The target is an archaeal HigB family toxin from a type II toxin-antitoxin system.

Target sequence: MEYSLEFDEGWDHYFKKLDKSMKGRVWKKILQLKGNIPSRHLKKGLDFYVSEIGQYRLCYKIDGKKMAKTIYFVGTHKEYEKWLGI

Starting nanobody, numbered sequentially along the chain: QVQLQESGGGLVQPGGSLRLSCTASESIDNVFVVGWYRQISGKERELVARIFTLINEPDYSDSVKGRFTITRDNTKNTVYLQMNSLKRGDTAVYYCNAVLMRGRRLEDIWGQGTQVTVSS

Predicted starting complex, target first:
Amino acid sequence: MEYSLEFDEGWDHYFKKLDKSMKGRVWKKILQLKGNIPSRHLKKGLDFYVSEIGQYRLCYKIDGKKMAKTIYFVGTHKEYEKWLGI
Amino acid sequence: QVQLQESGGGLVQPGGSLRLSCTASESIDNVFVVGWYRQISGKERELVARIFTLINEPDYSDSVKGRFTITRDNTKNTVYLQMNSLKRGDTAVYYCNAVLMRGRRLEDIWGQGTQVTVSS
């Protein structure tokens, strides 16, 4: 049983900034999201799940009814805080 | 519509070699992972080897590491699997797989499979 993976329209902006090594690590994590892996949900009114890749954060939403995950953001911890508005 | 076509399967003796090819029907610039899976009779399909295309790095299952080599020819939209030191346990249908972006969705594309039989 696998999730379909989709990407938010603006995701490319964040991904293209990554160096080659980090792009590879991010893709490996994204492919793991096809499976039913443990996912950390953000609290306090933020409706995202986050995975950590070293100092980078990958943010996505899960729609369990459609069996789909949508990836919105990847970036350093500092960029992640700015993206969230905190 | 992208299609994958495998070739190079066949009958070979233990210790022998085969080279599988997988050619895409169109340019696949948006392919993120391309590789080979196999299905041994009575078992689920399993990973054999794959290349993460952005970093051009191979990833092998433990059962084939050191014996099989995956390579890619970007100019021909083709991926090769060189299989050396073949064992009877390598007998399976081998499938090419690509993971690509279609619109804003990742999709798997599969070939039809090619039979590899290792027998004396």
């Amino acid at each position: 049983m696998e999730y379909s993976l989709e990407f938010d329209e603006g995701w490319d902006h964040y991904f293209k900034k990554l160096d080659k090594s980090m792009k590879g690590r991010v893709w490996k994590k994204i492919l793991q999201l096809k499976g039913n892996i443990p996912s950390r949900h953000l609290k306090k009114g933020l409706d995202f799940y986050v995975s950590e890749i070293g100092q980078y954060r990958l943010c996505y939403k899960i729609d369990g009814k459609k069996m789909a995950k949508t990836i919105y953001f990847v970036g350093t911890h500092k960029e992640y805080e700015k993206w969230l508005g905190i | 519509q992208v299609q994958l076509q495998e070739s190079g399967g066949g009958l070979v003796q233990p210790g022998g070699s085969l080279r599988l090819s997988c050619t895409a029907s169109e340019s696949i610039d948006n392919v993120f992972v391309v590789g080979w899976y196999r299905q041994i009779s009575g078992k689920e399909r399993e990973l054999v080897a794959r290349i993460f295309t952005l970093i051009n790095e191979p990833d092998y299952s433990d059962s084939v590491k050191g014996r099989f080599t995956i390579t890619r020819d970007n100019t021909k939209n083709t991926v090769y699997l060189q299989m050396n030191s073949l064992k009877r346990g390598d007998t399976a249908v081998y499938y090419c797989n690509a993971v690509l972006m279609r619109g804003r969705r990742l999709e798997d594309i599969w070939g039809q499979g090619t039979q590899v039989t290792v027998s004396s």

All structures and binding outcomes here are predicted, not measured.

## Mutant 1: p.Arg104Gly

We model p.Arg104Gly, and the verdict is a large loss in predicted binding. In CDR3, Arg104 makes a backbone-to-backbone hydrogen bond with target Phe7 and lies against both Phe7 and Glu9. The mutant cannot be placed reliably on the target. Glycine could in principle keep the hydrogen bond, so lost side-chain packing or a floppier loop is the likelier cause.

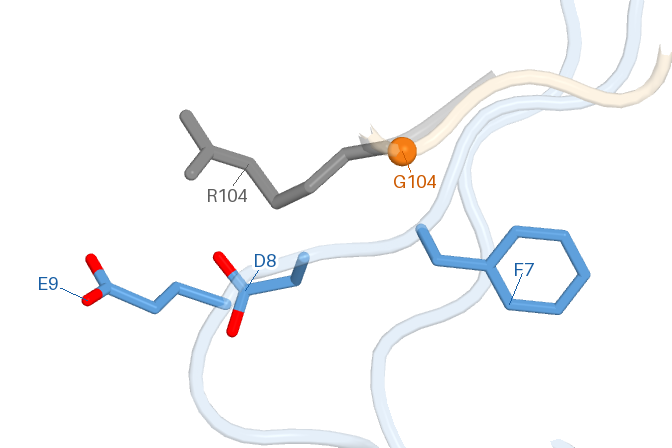
The p.Arg104Gly site, with the old side chain in gray, the new residue in orange, and target Phe7, Asp8 and Glu9 in blue. Each close-up shows one of several predicted models, with close polar atoms joined by dashes; only those that persist from model to model count as bonds in the text.

## Mutant 2: p.Phe52Asn

Swapped into the running best, still the starting design, p.Phe52Asn impairs predicted binding. The CDR2 phenylalanine rests against target Lys28 and Leu31, and with asparagine no convincing complex emerges. A small amide is probably a poor substitute for a ring against these hydrocarbon surfaces.

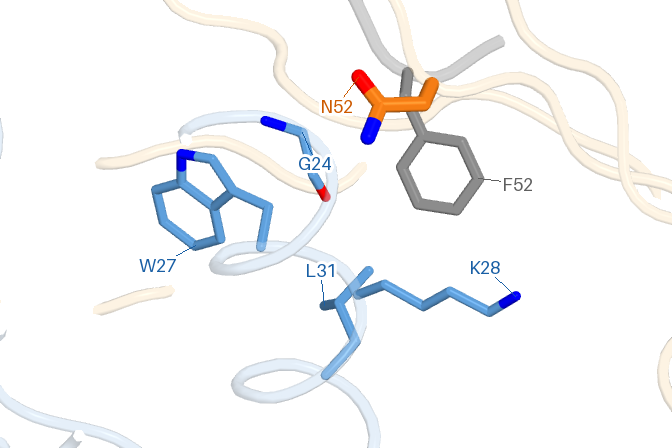
The p.Phe52Asn site with target Gly24, Trp27, Lys28 and Leu31.

## Mutant 3: p.Leu54Glu

With p.Leu54Glu in the binder, predicted binding improves, and the mutation is carried forward. Leu54 in CDR2 touches target Phe15 and Trp27, whereas glutamate forms a salt bridge with target Lys23. This helical face is rich in lysine, and pairing with one of those charges appears to be worth more than the hydrophobic contacts given up.

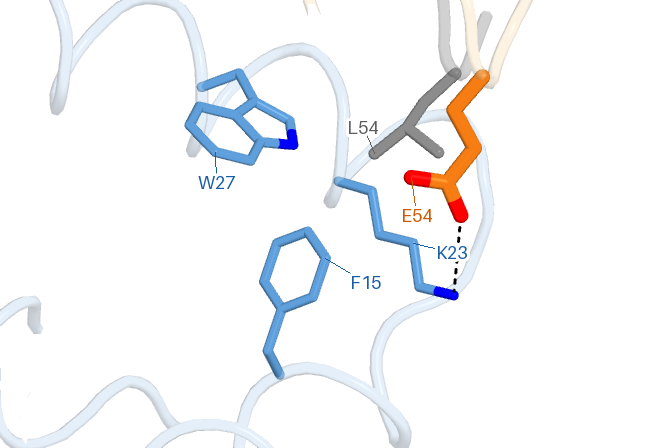
The p.Leu54Glu site with target Phe15, Lys23 and Trp27.

## Mutant 4: p.Leu106Ile

For p.Leu106Ile, the computed verdict is a loss against the new running best. Either residue at this CDR3 position hydrogen-bonds through its backbone to that of target Leu5 and nestles against Leu5, Phe7 and Trp27. The contacts do not explain the drop, though branching closer to the backbone may fit less comfortably.

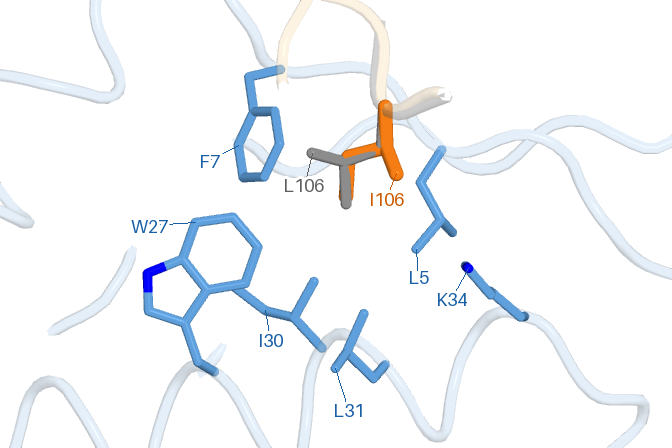
The p.Leu106Ile site with target Leu5, Phe7, Trp27, Ile30, Leu31 and Lys34.

## Mutant 5: p.Arg105Phe

Introduced into the running best, p.Arg105Phe severely impairs modelled binding. Arg105 in CDR3 hydrogen-bonds to target Ser4 and makes a salt bridge with Glu6 on the same strand. Phenylalanine still leans on Glu6 but offers neither polar interaction, which suggests that covering this surface is not enough.

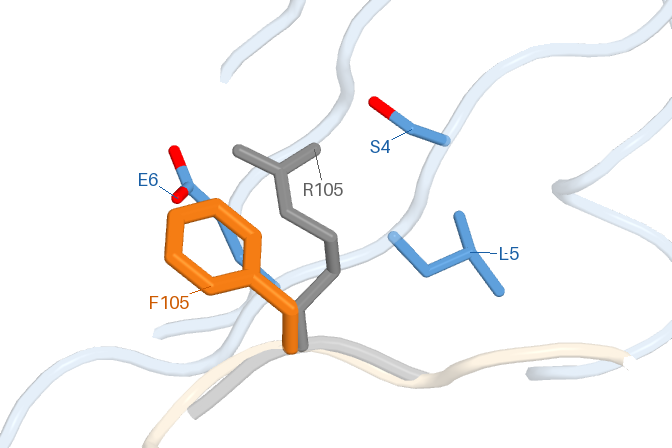
The p.Arg105Phe site with target Ser4, Leu5 and Glu6.

## Mutant 6: p.Ile55Lys

With p.Ile55Lys in the binder, predicted binding is far worse. This CDR2 residue touches target Lys20 both before and after the change. Isoleucine can lie harmlessly along a lysine's carbon chain, but the mutation brings a second positive charge alongside it, so repulsion is a plausible cause.

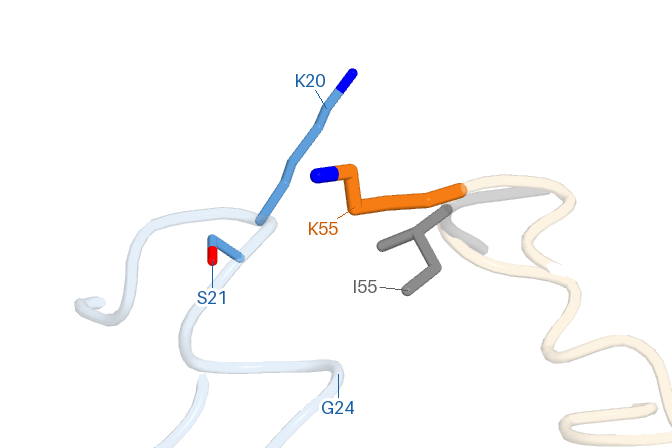
The p.Ile55Lys site with target Lys20, Ser21 and Gly24.

## Mutant 7: p.Phe32Leu

We model p.Phe32Leu, and the verdict is a predicted gain, so it joins Glu54 in the running best. This CDR1 position keeps its contact with target Trp27, while binder Glu54 now also packs against its salt-bridge partner, target Lys23. The smaller side chain may let the binder settle more snugly onto the helix.

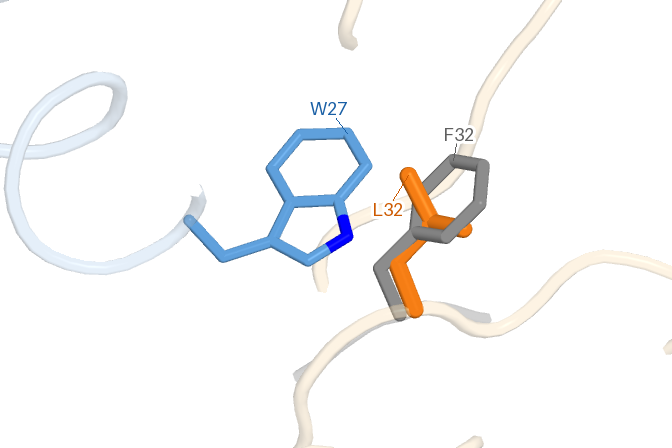
The p.Phe32Leu site with target Trp27.

## Mutant 8: p.Met101Lys

Placed in the running best, p.Met101Lys sharply weakens predicted binding. Met101 in CDR3 sits against target Phe7. Lysine keeps that contact, reaches target Trp27 and forms a salt bridge with Asp12, all of which looks attractive locally.

Over in CDR2, however, binder Glu54 loses its bridge to target Lys23 and picks up contact with Lys20, while binder Ile55 gains target Gly24. That rearrangement, or the cost of putting a charge among aromatic rings, may outweigh the new pairing.

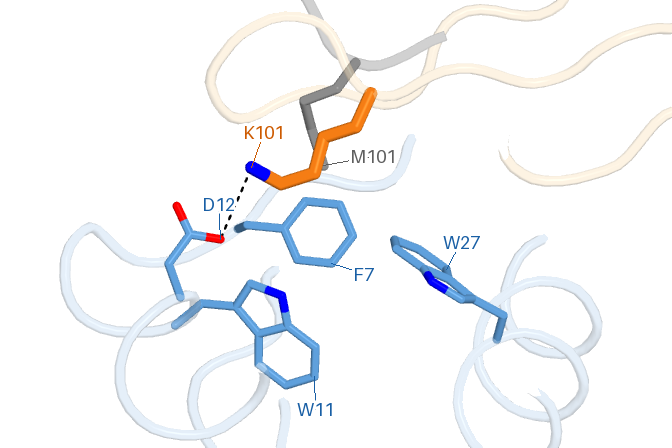
The p.Met101Lys site with target Phe7, Trp11, Asp12 and Trp27.

## Mutant 9: p.Met101Trp

With p.Met101Trp in the binder, computed binding worsens greatly. Where methionine meets target Phe7, tryptophan leaves no trustworthy bound arrangement to inspect. Its rigid double ring may be too bulky for a space that accommodates a slender, flexible chain.

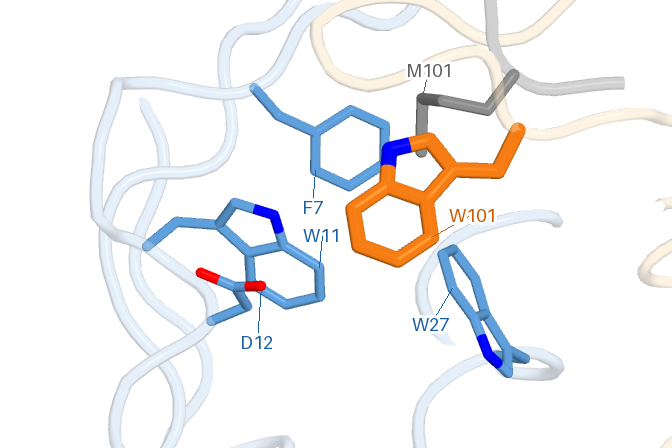
The p.Met101Trp site with target Phe7, Trp11, Asp12 and Trp27.

## Mutant 10: p.Asp59Asn

For p.Asp59Asn, the predicted verdict is a heavy loss. In the running best, Asp59 of CDR2 lies against target Lys28 and forms a salt bridge with it. Asparagine makes no lasting contact with the target. Because the two side chains are nearly the same size and shape, the comparison points to the missing charge.

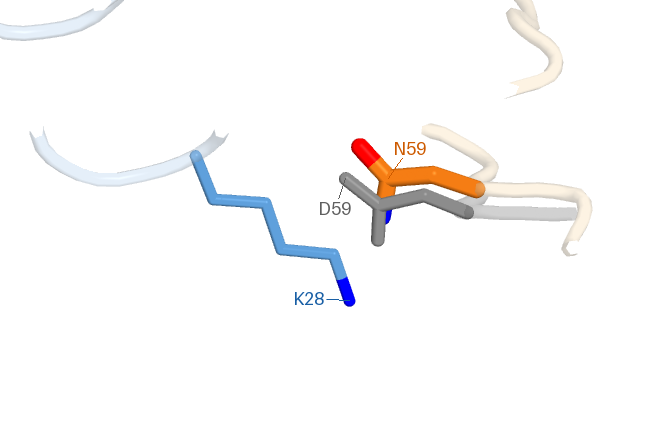
The p.Asp59Asn site with target Lys28.

## Mutant 11: p.Asp59Ile

Swapped into the running best, p.Asp59Ile badly impairs predicted binding, and the binder's position on the target becomes uncertain. Isoleucine cannot replace the salt bridge to target Lys28, and any hydrophobic packing it might offer does not seem to compensate.

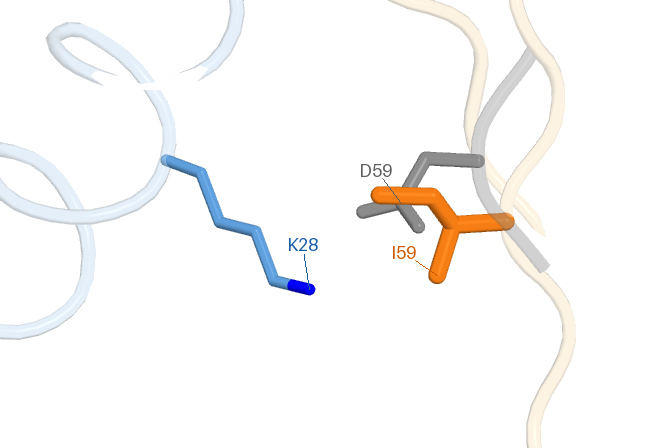
The p.Asp59Ile site with target Lys28.

## Mutant 12: p.Asp59Gly

With p.Asp59Gly in the binder, modelled binding is much worse. Both the packing and the salt bridge with target Lys28 disappear, and no consistent contact replaces them. Glycine has no side chain to cause a clash, so the absent carboxylate is again the simplest explanation.

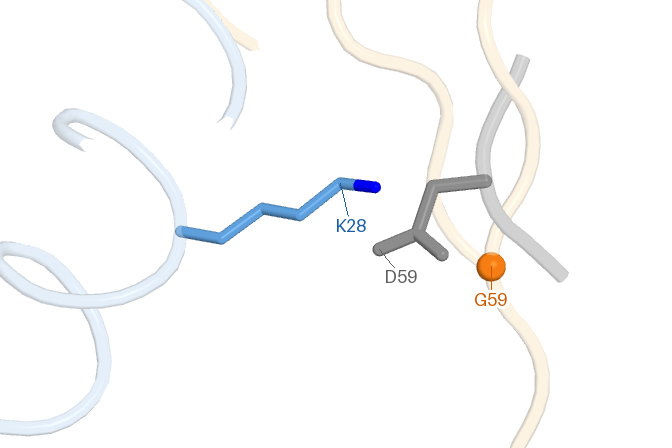
The p.Asp59Gly site with target Lys28.

## Mutant 13: p.Glu54Gln

We model p.Glu54Gln, and the verdict is a loss in predicted binding. Glutamine hydrogen-bonds to target Trp27 but gives up the packing and salt bridge with Lys23. Binder Asp59 also lets go of target Lys28. Neutralizing one acid thus costs both CDR2 salt bridges, suggesting that Glu54 helps position the loop.

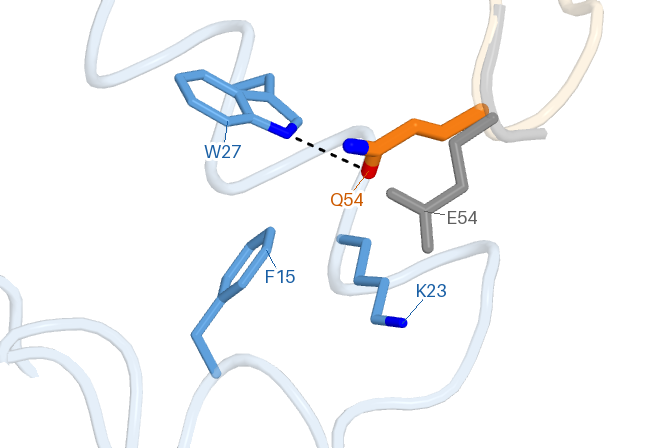
The p.Glu54Gln site with target Phe15, Lys23 and Trp27.

## Mutant 14: p.Leu106Pro

Introduced into the running best, p.Leu106Pro greatly weakens predicted binding. Leu106 pairs with the backbone of target Leu5 and contacts Leu5, Phe7 and Trp27, but the mutant yields no dependable complex. Proline lacks an amide hydrogen and constrains the main chain, so it probably disrupts the pairing of CDR3 with the target strand.

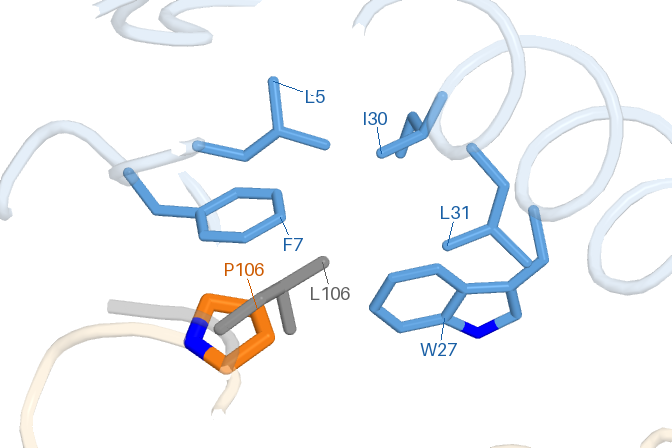
The p.Leu106Pro mutant laid onto the earlier design's pose, with target Leu5, Phe7, Trp27, Ile30 and Leu31.

## Mutant 15: p.Leu32Ile

With p.Leu32Ile in the binder, predicted binding improves, and Ile32 is carried forward alongside Glu54. Both isomers rest on target Trp27, so the contacts do not account for the difference. Isoleucine may fit the indole ring better or favor a more suitable CDR1 conformation.

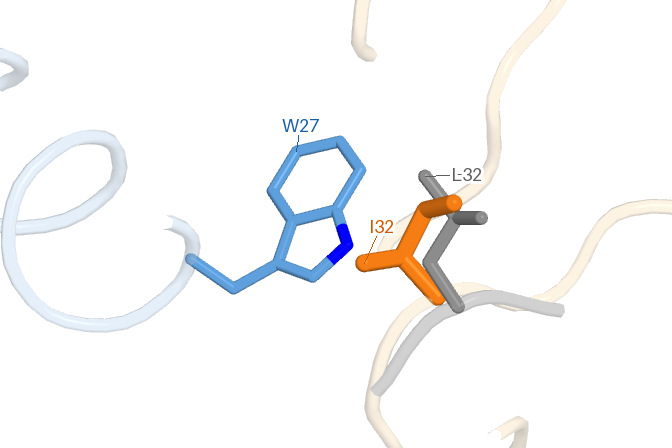
The p.Leu32Ile site with target Trp27.

## Mutant 16: p.Asp59Tyr

For p.Asp59Tyr, the computed verdict is a large loss against the updated running best. The salt bridge to target Lys28 goes, and tyrosine finds no stable partner, although binder Glu54 gains contact with target Lys20. Amide, aliphatic, minimal and aromatic replacements all fare badly here, which argues strongly for the negative charge.

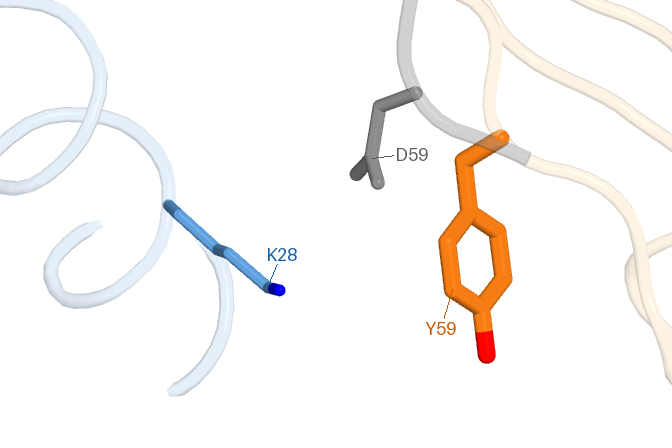
The p.Asp59Tyr site with target Lys28.

## Mutant 17: p.Phe52Tyr

Placed in the running best, p.Phe52Tyr impairs predicted binding. Both rings lie across target Trp27, Lys28 and Leu31. With tyrosine, binder Val33 gains contact with target Leu31, while binder Asp59 stops packing against Lys28 but keeps the salt bridge. Making room for the hydroxyl may nudge the interface away from its preferred fit.

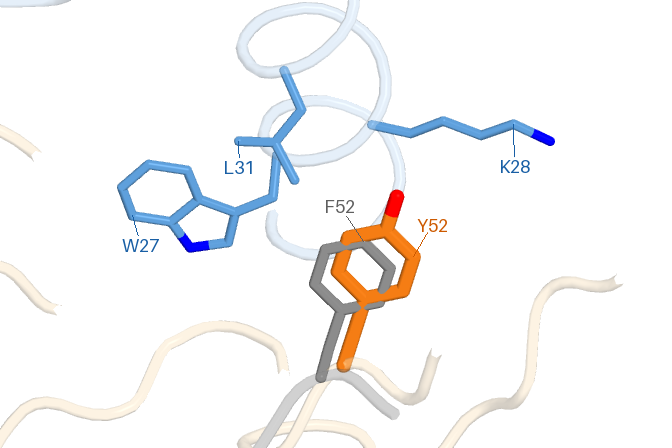
The p.Phe52Tyr site with target Trp27, Lys28 and Leu31.

## Mutant 18: p.Arg104Leu

With p.Arg104Leu in the binder, predicted binding holds about steady, and the running best keeps arginine. Leucine preserves the backbone pairing with target Phe7 and the packing against Phe7 and Glu9, losing only arginine's additional hydrogen bond to the Phe7 backbone. Taken with the glycine mutant, this suggests that a substantial side chain matters here more than a positive charge.

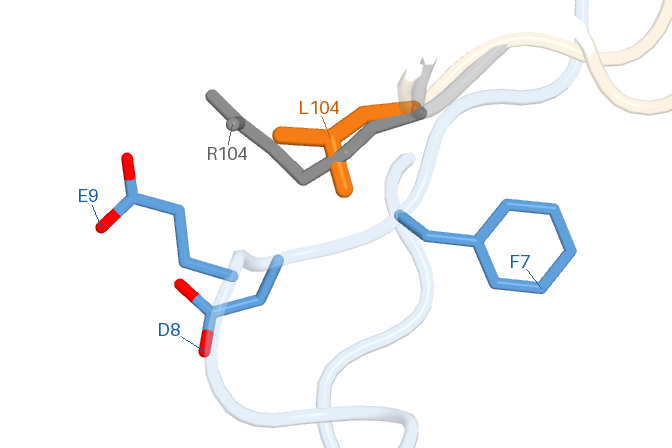
The p.Arg104Leu site with target Phe7, Asp8 and Glu9.

## Mutant 19: p.Phe52Glu

We model p.Phe52Glu, and the verdict is a steep loss in predicted binding. Glutamate abandons the ring's contacts with target Trp27, Lys28 and Leu31 and touches only Gly24, while binder Val33 picks up target Leu31. The new acid forms no salt bridge despite the nearby lysines, so this position appears to need hydrophobic coverage.

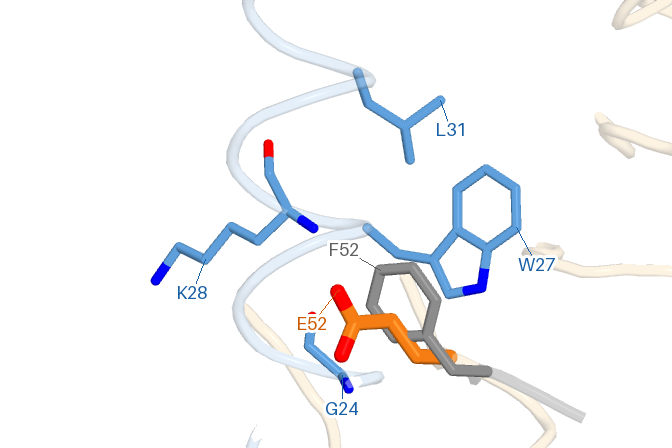
The p.Phe52Glu site with target Gly24, Trp27, Lys28 and Leu31.

## The overall best

The best design is p.Phe32Ile + p.Leu54Glu, with position 32 reached by way of leucine. It is predicted to bind far better than the starting nanobody, and its interface is modelled with confidence.

Final sequence: QVQLQESGGGLVQPGGSLRLSCTASESIDNVIVVGWYRQISGKERELVARIFTEINEPDYSDSVKGRFTITRDNTKNTVYLQMNSLKRGDTAVYYCNAVLMRGRRLEDIWGQGTQVTVSS

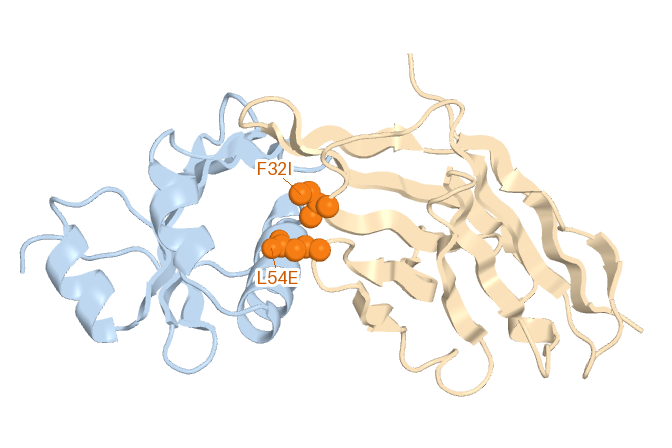
The whole final complex, with the target in pale blue, the binder in pale orange, and the side chains of p.Phe32Ile + p.Leu54Glu as orange spheres.

## What this target wants from a binder

Along the target helix, the predictions favor acids at binder positions 54 and 59, paired with target Lys23 and Lys28. They also favor hydrophobic side chains nearby: phenylalanine at 52 over target Trp27, Lys28 and Leu31, isoleucine at 55 beside target Lys20, and an aliphatic residue at 32 against target Trp27, with isoleucine the best tried.

Along the target strand, they favor CDR3 backbone pairing through positions 104 and 106. Position 104 accepts arginine or leucine, while 106 prefers leucine even over its isomer. Binder Arg105 supplies polar contacts to target Ser4 and Glu6, and flexible, uncharged Met101 suits target Phe7. Binder Asp108 bridges to target Lys34 but sits near the like-charged Glu2, and its contribution is untested.

The predictions argue against neutralizing either CDR2 acid, adding polarity at 52, placing lysine at 55 or 101, using a bulky aromatic at 101 or 105, and putting glycine at 104 or proline at 106. A new salt bridge is best judged together with what happens across the rest of the interface.